Tuning a minibinder against a bacterial DUF1801 protein

The target is a bacterial DUF1801 domain-containing protein. Its binding site consists mostly of strands and loops, with several aromatic side chains, a lysine-rich loop and a pair of arginines on a helix.

Target sequence: MAENKTKPTSVSVADFVNGAEPPQRRAEAQQLIEMMERISGEPATMWGPSIIGFGRYAYTYESGHSGEAPRIAFSPRKSALTLYLGSEYPARDELLAKLGKHKKGKGCLYITKLADVDAAVLEEMIAASWRERLERYPL

Starting sequence of the 89-residue minibinder: SRLLAALRARFRERFPDLPDDVPDAVLEAFIAFVRYFERFAADGDGDDDEEAERRFERRYAIVADWARANGMDPEPFTFDLFVLYDEVQ

In silico complex, binder last:
Amino acid sequence: MAENKTKPTSVSVADFVNGAEPPQRRAEAQQLIEMMERISGEPATMWGPSIIGFGRYAYTYESGHSGEAPRIAFSPRKSALTLYLGSEYPARDELLAKLGKHKKGKGCLYITKLADVDAAVLEEMIAASWRERLERYPL
Amino acid sequence: SRLLAALRARFRERFPDLPDDVPDAVLEAFIAFVRYFERFAADGDGDDDEEAERRFERRYAIVADWARANGMDPEPFTFDLFVLYDEVQ
């Protein structure tokens, strides 16, 4: 059944993570969940088939369209971790330069292996993204 | 293409209140944007190509500019598109 608006699902995050491949990806997803839960103070929830999100905010546009989105999120895909941290948090370019191996775009960050990045820098990026999203969408 | 048609069908369900339907060019730019990351991840540490990065940024800009022209914040809009993309795969 198609969803009318984007919102978290009742699908178990644990079940989704246990099905992730390869086993390295499962371990990395558990590490990111621990990190993002600690930074956000929010439990992990599923957004669509493969995105794990933390917190949520509501938006409504003048057109009448409305929905929800997680404040921070990631997807543990087979080939890489995709992090949905946005692009508007302070010091983003400086943090990316220190992060280690990654590929970036507007609104997302691609990490092939967590072992290739500096965990402290990654935590700082996630925390900065979390704060910026709270400032932009406080409710 | 089948992917484009599937994504459009899901887009119409998710965004029933928009006055204009999303252009093919916007959905195509989004698909190309996502596939760039999928190809990069599949190839591991692929080449850092400034021209490819500029093409990637232009594709995102097409999506973001359309969102803004329709009074939407590009970030939740593109997140919605990521969810729809995953649903049709």

Binder helix 1 lies against target K5, T6 and H65, while helices 2 and 3 meet the lysine-rich loop around target K103 to K106. Helix 4 spans target W47, I51, Y57, Y59 and Y84, with acidic side chains reaching target R77, R133 and R136.

All structures and binding effects here are computational predictions, not experimental measurements. Each step alters the reference, meaning the best design so far, and its changes are carried forward only if predicted binding improves.

We begin with E57Q in binder helix 3. Given this change, predicted binding stays level. The glutamate only grazes target G105 and K106, and the glutamine grazes K106, so the charge appears to contribute little from this distance.

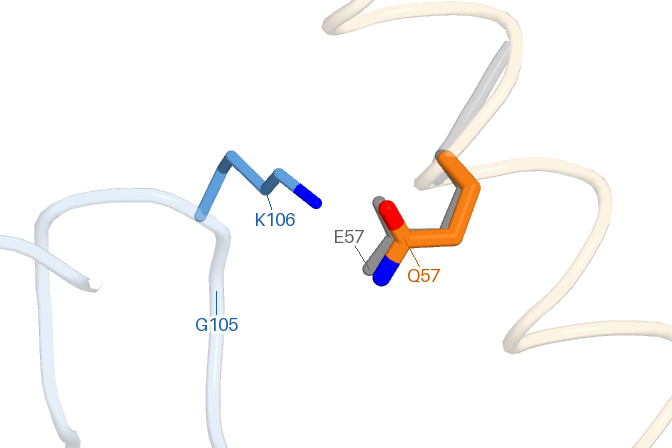
E57Q beside target G105 and K106, with the old side chain gray, the new one orange and target residues blue. The close-ups each come from a single predicted structure, whose polar contacts are dashed; the text follows the consensus of the predictions, so the two can differ.

F37L in helix 2 and D80T in helix 4 are expected to leave the binder as potent as the reference. F37 rests against target K103, K104, G105, C108 and Y110, whereas leucine reaches only Y110. Threonine gives up the hydrogen bonds from D80 to target T6 and Y59. New contacts elsewhere, including a backbone hydrogen bond between binder G71 and target E62, may offset these losses.

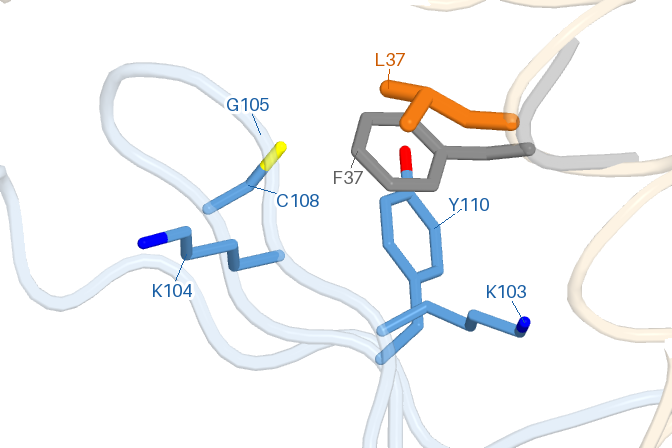
F37L with target K103, K104, G105, C108 and Y110.

With F82D in helix 4, the modelled interaction is undisturbed. The phenylalanine lies against target Y84 and C108, and the aspartate retains only Y84. Tolerance of so different a side chain suggests that the ring is dispensable here.

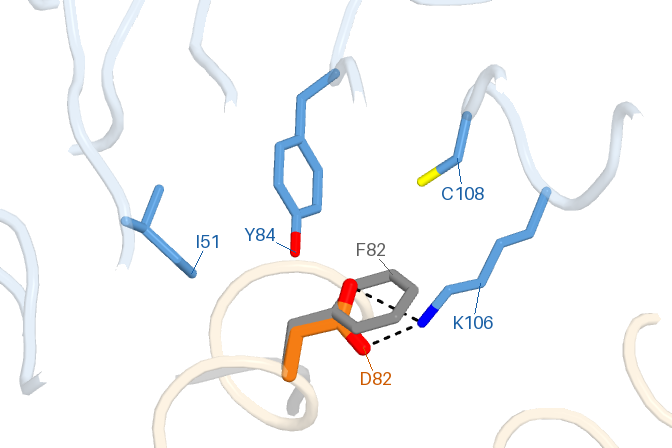
F82D with target I51, Y84, K106 and C108.

Relative to the reference, F82H and D86F in helix 4 seem to leave predicted complex formation unaffected. Histidine keeps the contact with target Y84. F86 gives up a hydrogen bond to target S50 and a salt bridge to R77, but lies against P49, I51 and R77, so nonpolar contact may stand in for polar bonds.

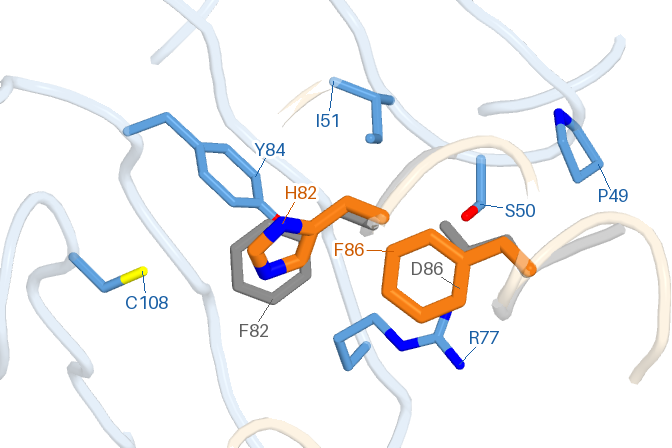
D86F and F82H with target P49, S50, I51, R77, Y84 and C108.

After F40W in helix 2, predicted binding is stronger, and this design becomes the reference. The phenylalanine meets only target K103, while tryptophan spreads across H102, K103, Y110 and T112. Its larger double ring probably covers surface that a single ring cannot reach. As the only change in this step, it can take the credit.

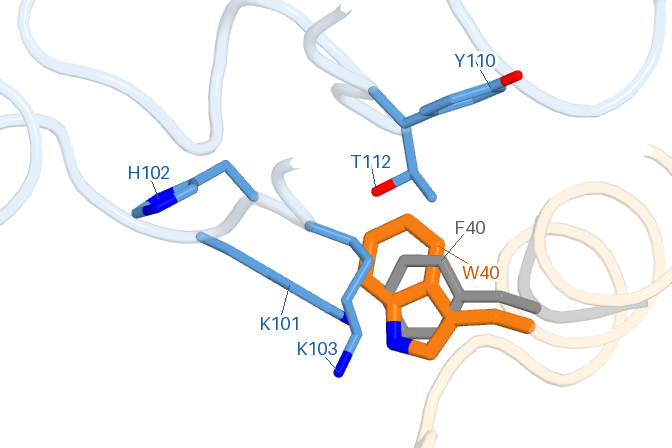
F40W with target K101, H102, K103, Y110 and T112.

Given Y60D in helix 3 and M72I in the following loop, computed binding holds level with the W40 reference. Aspartate stays against target K106, as tyrosine does, and adds a hydrogen bond to its backbone and contact with G105. Isoleucine takes over methionine's nonpolar contact with target Y61, so both positions appear to keep their roles.

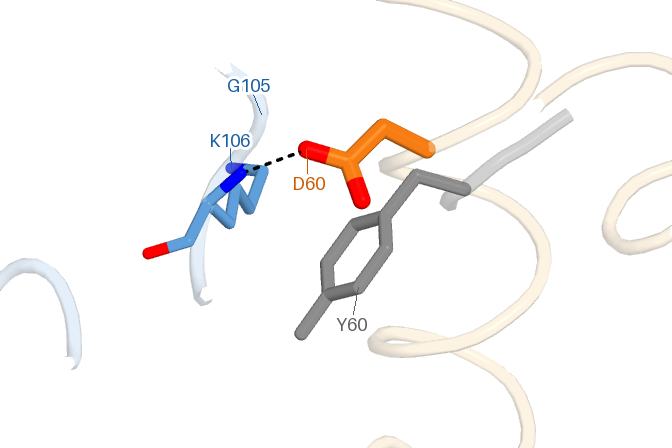
Y60D with target G105 and K106.

F79Y in helix 4 is predicted to make the binder less potent than the reference. F79 sits among target W47, I51, P70 and Y84. Tyrosine loses W47 and picks up A69. The two side chains differ only by a hydroxyl, and a likely explanation is that this largely nonpolar patch accommodates the polar group poorly.

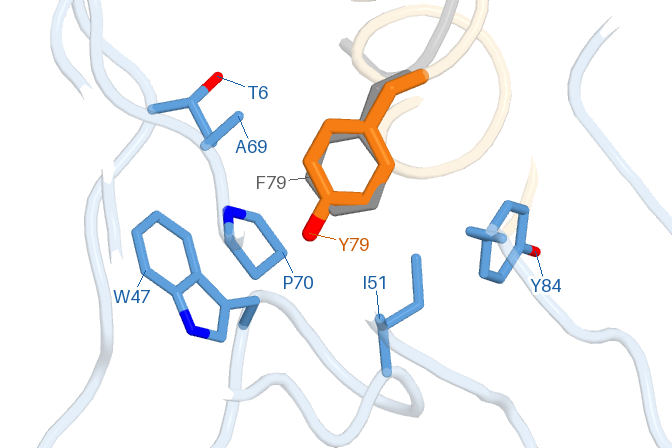
F79Y with target W47, I51, A69, P70 and Y84.

With D80N in helix 4, the computed interaction is unchanged. Asparagine preserves the hydrogen bonds to target T6 and Y59. Both partners are uncharged, which may be why a neutral amide serves as well as an acid.

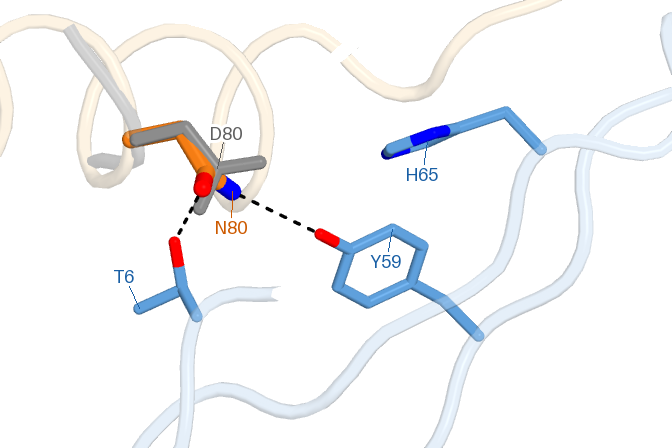
D80N with target T6, Y59 and H65.

Compared with the reference, L7F in helix 1 seems to have no effect on modelled complex formation. Neither side chain makes lasting contact with the target, so the extra bulk presumably adds nothing to the interface.

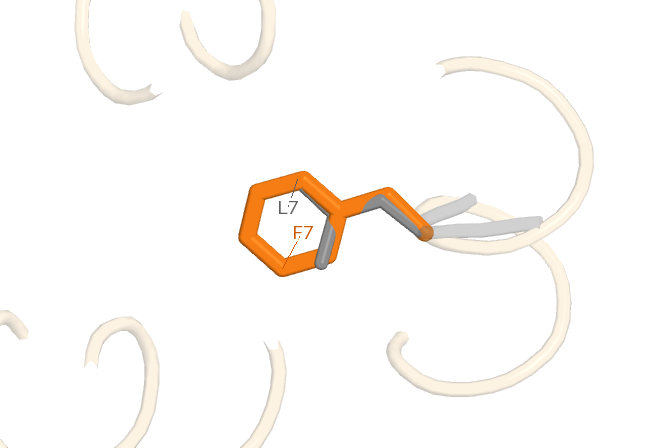
L7F, with no target residue near enough to be drawn.

After R14N in helix 1 and D86V in helix 4, predicted binding is weaker. The shorter asparagine stays with target K5 and bonds to its backbone, but the hydrogen bonds to T6 and H65 disappear. Valine keeps target P49 while losing S50 and R77, without the wider contact that phenylalanine makes at this position. Either change, or both, could be responsible.

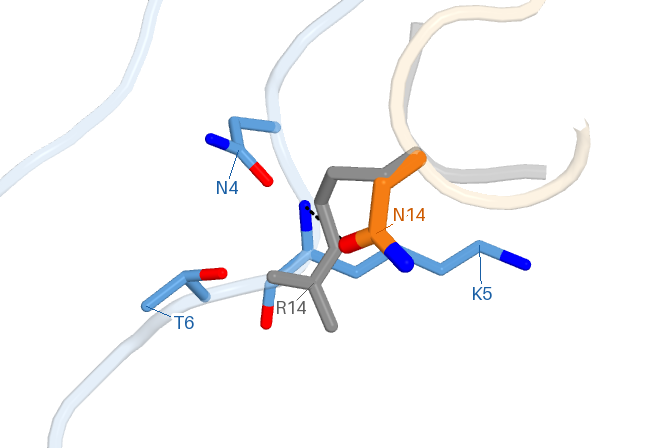
R14N with target N4, K5 and T6.

F33L in helix 2 and D48N in the following loop are expected to leave the binder equally potent. Leucine loses the ring's contact with target C108, while asparagine turns a glancing approach to target K103 into a hydrogen bond. The effects may cancel, or both may be small.

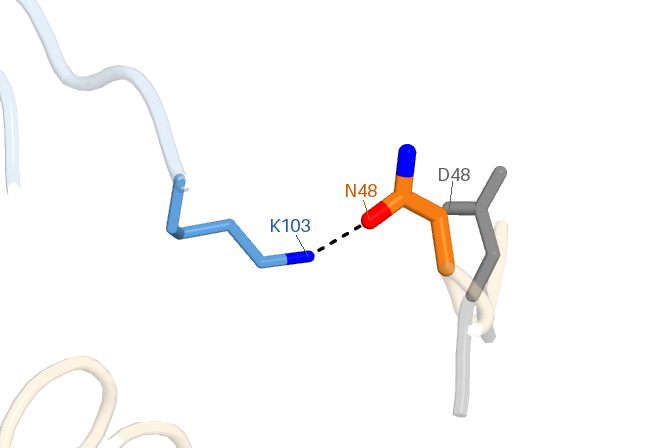
D48N with target K103.

With F33E, the predicted interaction is undisturbed. Like leucine, glutamate loses target C108 and finds no consistent partner, while binder F56 gains contact with target K106. The phenylalanine's contact with C108 appears to be worth little by itself.

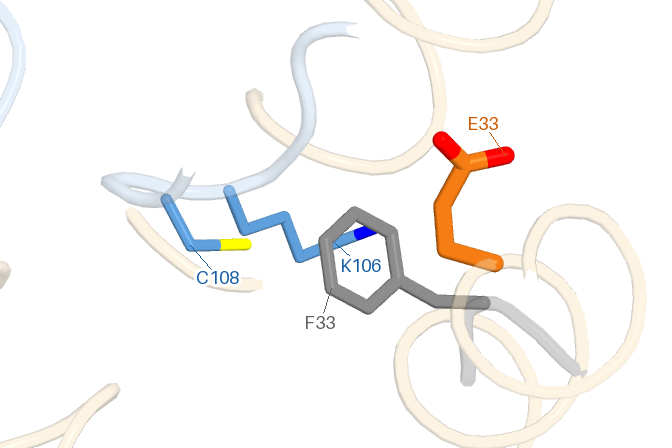
F33E with target K106 and C108.

Relative to the reference, F77E and F82I in helix 4 are predicted to disfavor complex formation by a large margin. Position 77 exchanges a backbone hydrogen bond to target Y61 for a salt bridge to R136, and position 82 moves from target Y84 to Y110. The whole binder settles differently, and binder F37 loses target K103. Other replacements at 82 are tolerated, which casts suspicion on F77E, but this step cannot separate the two.

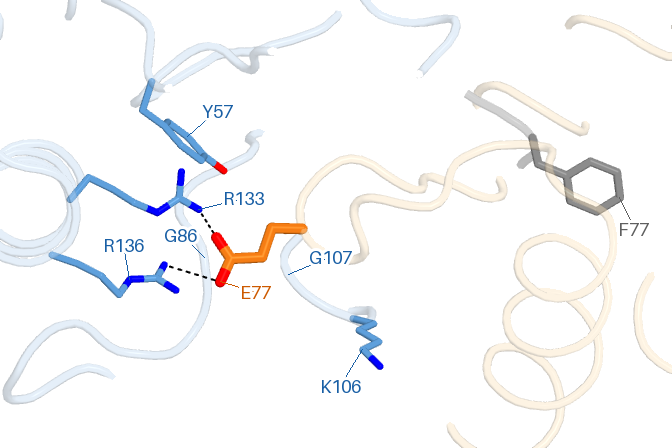
F77E, with the old binder overlaid on the new pose, near target Y57, G86, K106, G107, R133 and R136.

After P16S in the loop following helix 1 and D80S in helix 4, computed binding is stronger, and both join W40 in the reference. Unlike the proline, S16 brushes target N4. S80 keeps the hydrogen bond to target T6 but loses Y59. Binder D17 and L18 now engage target H65, as binder R14 releases T6 and H65. Removing a rigid proline may let the loop reach the histidine, though neither change is tested alone.

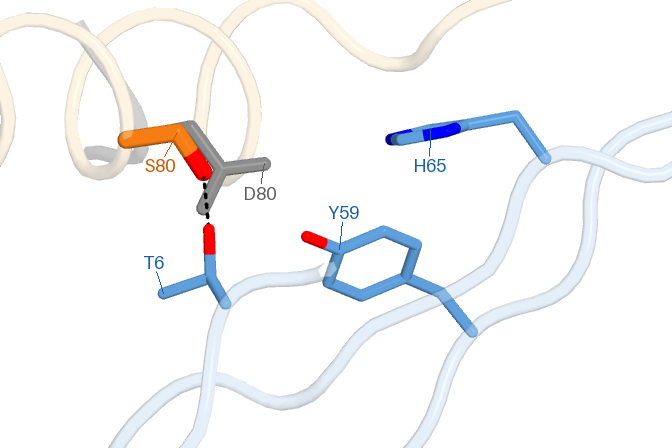
D80S with target T6, Y59 and H65.

Given E75Y in helix 4, predicted binding stays level. The glutamate forms salt bridges with target R133 and R136. Tyrosine instead bonds to the backbone of target Y84 and G86 and rests against G86, G107 and R133, apparently an even trade.

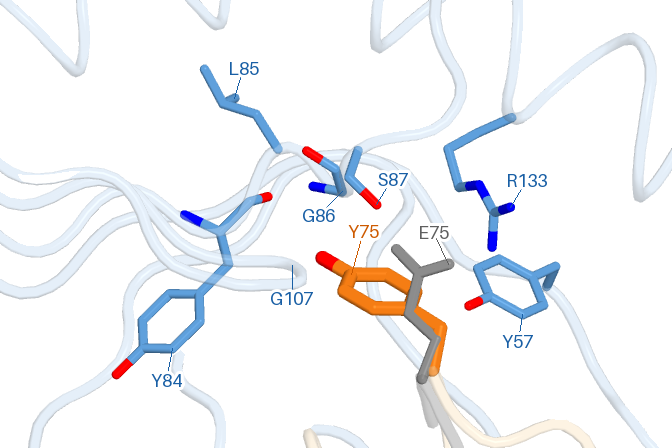
E75Y with target Y84, G86, G107 and R133.

D17L, in the loop after helix 1, is expected to leave the binder as potent as the reference. Leucine cannot make aspartate's hydrogen bond to target H65, but it stays against that residue and also reaches G64. The added contact may make up for the missing bond.

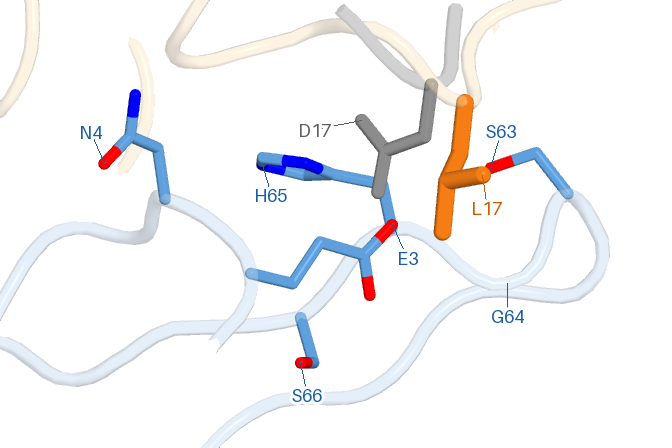
D17L with target S63, G64, H65 and S66.

With Y60D, now tried alone, the modelled interaction is undisturbed. Aspartate again keeps contact with target K106 and bonds to its backbone, while binder D73 loses its hold on target Y61. A new hydrogen bond need not bring a net gain.

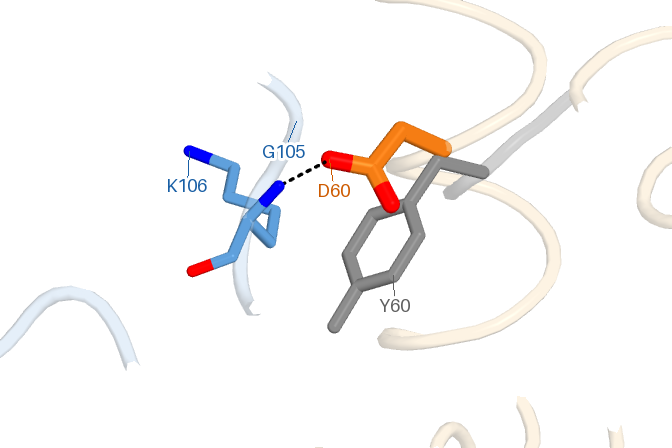
Y60D beside target G105 and K106.

Against the reference, F15D in helix 1 and the loop change D48E seem to disfavor predicted complex formation. The longer glutamate gains a salt bridge to target K103. However, D15 loses the ring's contact with target H65 and only skims N4, and binder D17 and L18 also leave H65. Losing this cluster plausibly outweighs the salt bridge, although the changes are not tested separately.

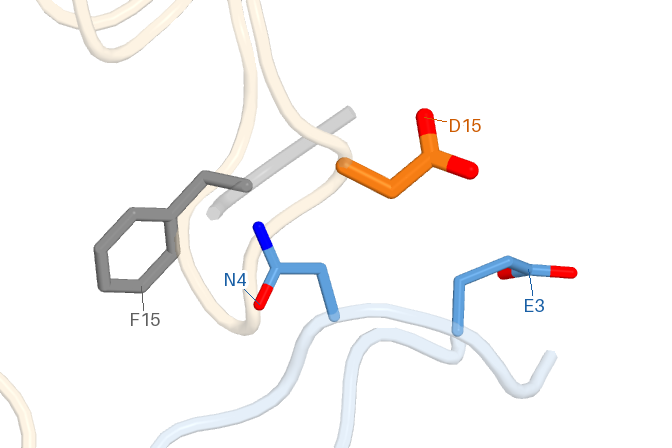
F15D, with the old binder overlaid on the new pose, near target E3 and N4.

After F33Y in helix 2, predicted binding is stronger, and the change is kept. In the reference, F33 only grazes target C108. Tyrosine rests against it and hydrogen bonds to the backbone of target K106, while binder F82 also gains contact with C108. Since leucine and glutamate make no evident difference here, the benefit probably comes from a ring that holds a hydroxyl within reach of that backbone.

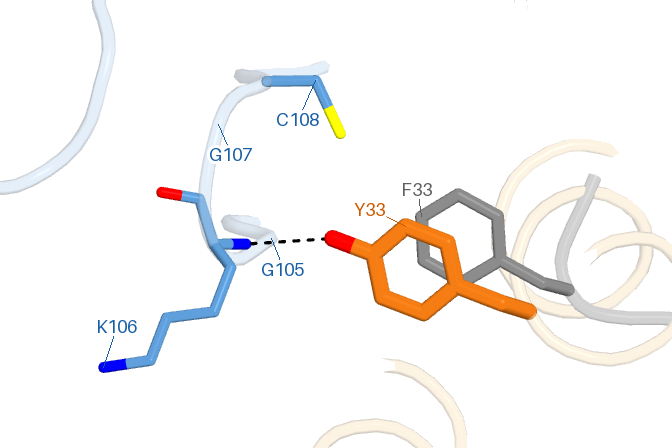
F33Y with target G105, K106, G107 and C108.

The best design overall carries P16S, F33Y, F40W and D80S, and its predicted binding is far better than that of the start, with a confidently modelled interface.

Its sequence is: SRLLAALRARFRERFSDLPDDVPDAVLEAFIAYVRYFERWAADGDGDDDEEAERRFERRYAIVADWARANGMDPEPFTFSLFVLYDEVQ

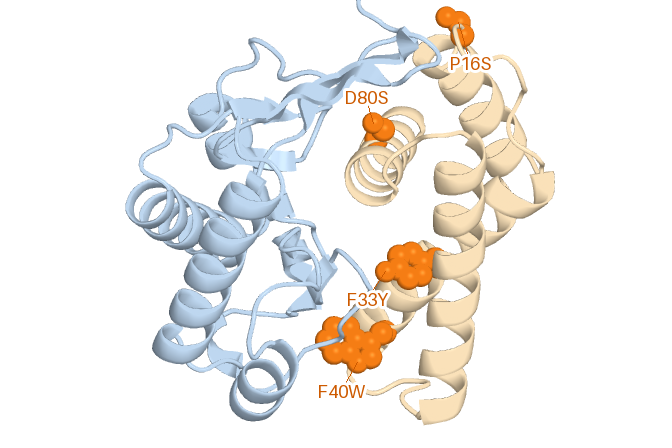
The whole final complex, with the target pale blue, the binder pale orange and side chains that differ from the start as orange spheres.

For this target, the predictions favor large aromatics on binder helix 2: tryptophan at 40 to cover target K101 to K103, Y110 and T112, and tyrosine at 33 to reach the K106 backbone. On helix 4 they favor phenylalanine at 79 for the patch formed by target W47, I51, P70 and Y84. They also favor keeping binder F15 and its neighboring loop around target H65, with serines at 16 and 80 supported as a pair.

Binder positions 60, 75 and 82 accept quite different side chains, and an added salt bridge is no guarantee of better predicted binding. The models argue against a hydroxyl on ring 79 and, on the evidence of paired changes, against making F15 acidic or removing R14 and D86 together. Above all, they favor keeping F77 and F82 over the glutamate and isoleucine pair that displaces the binder.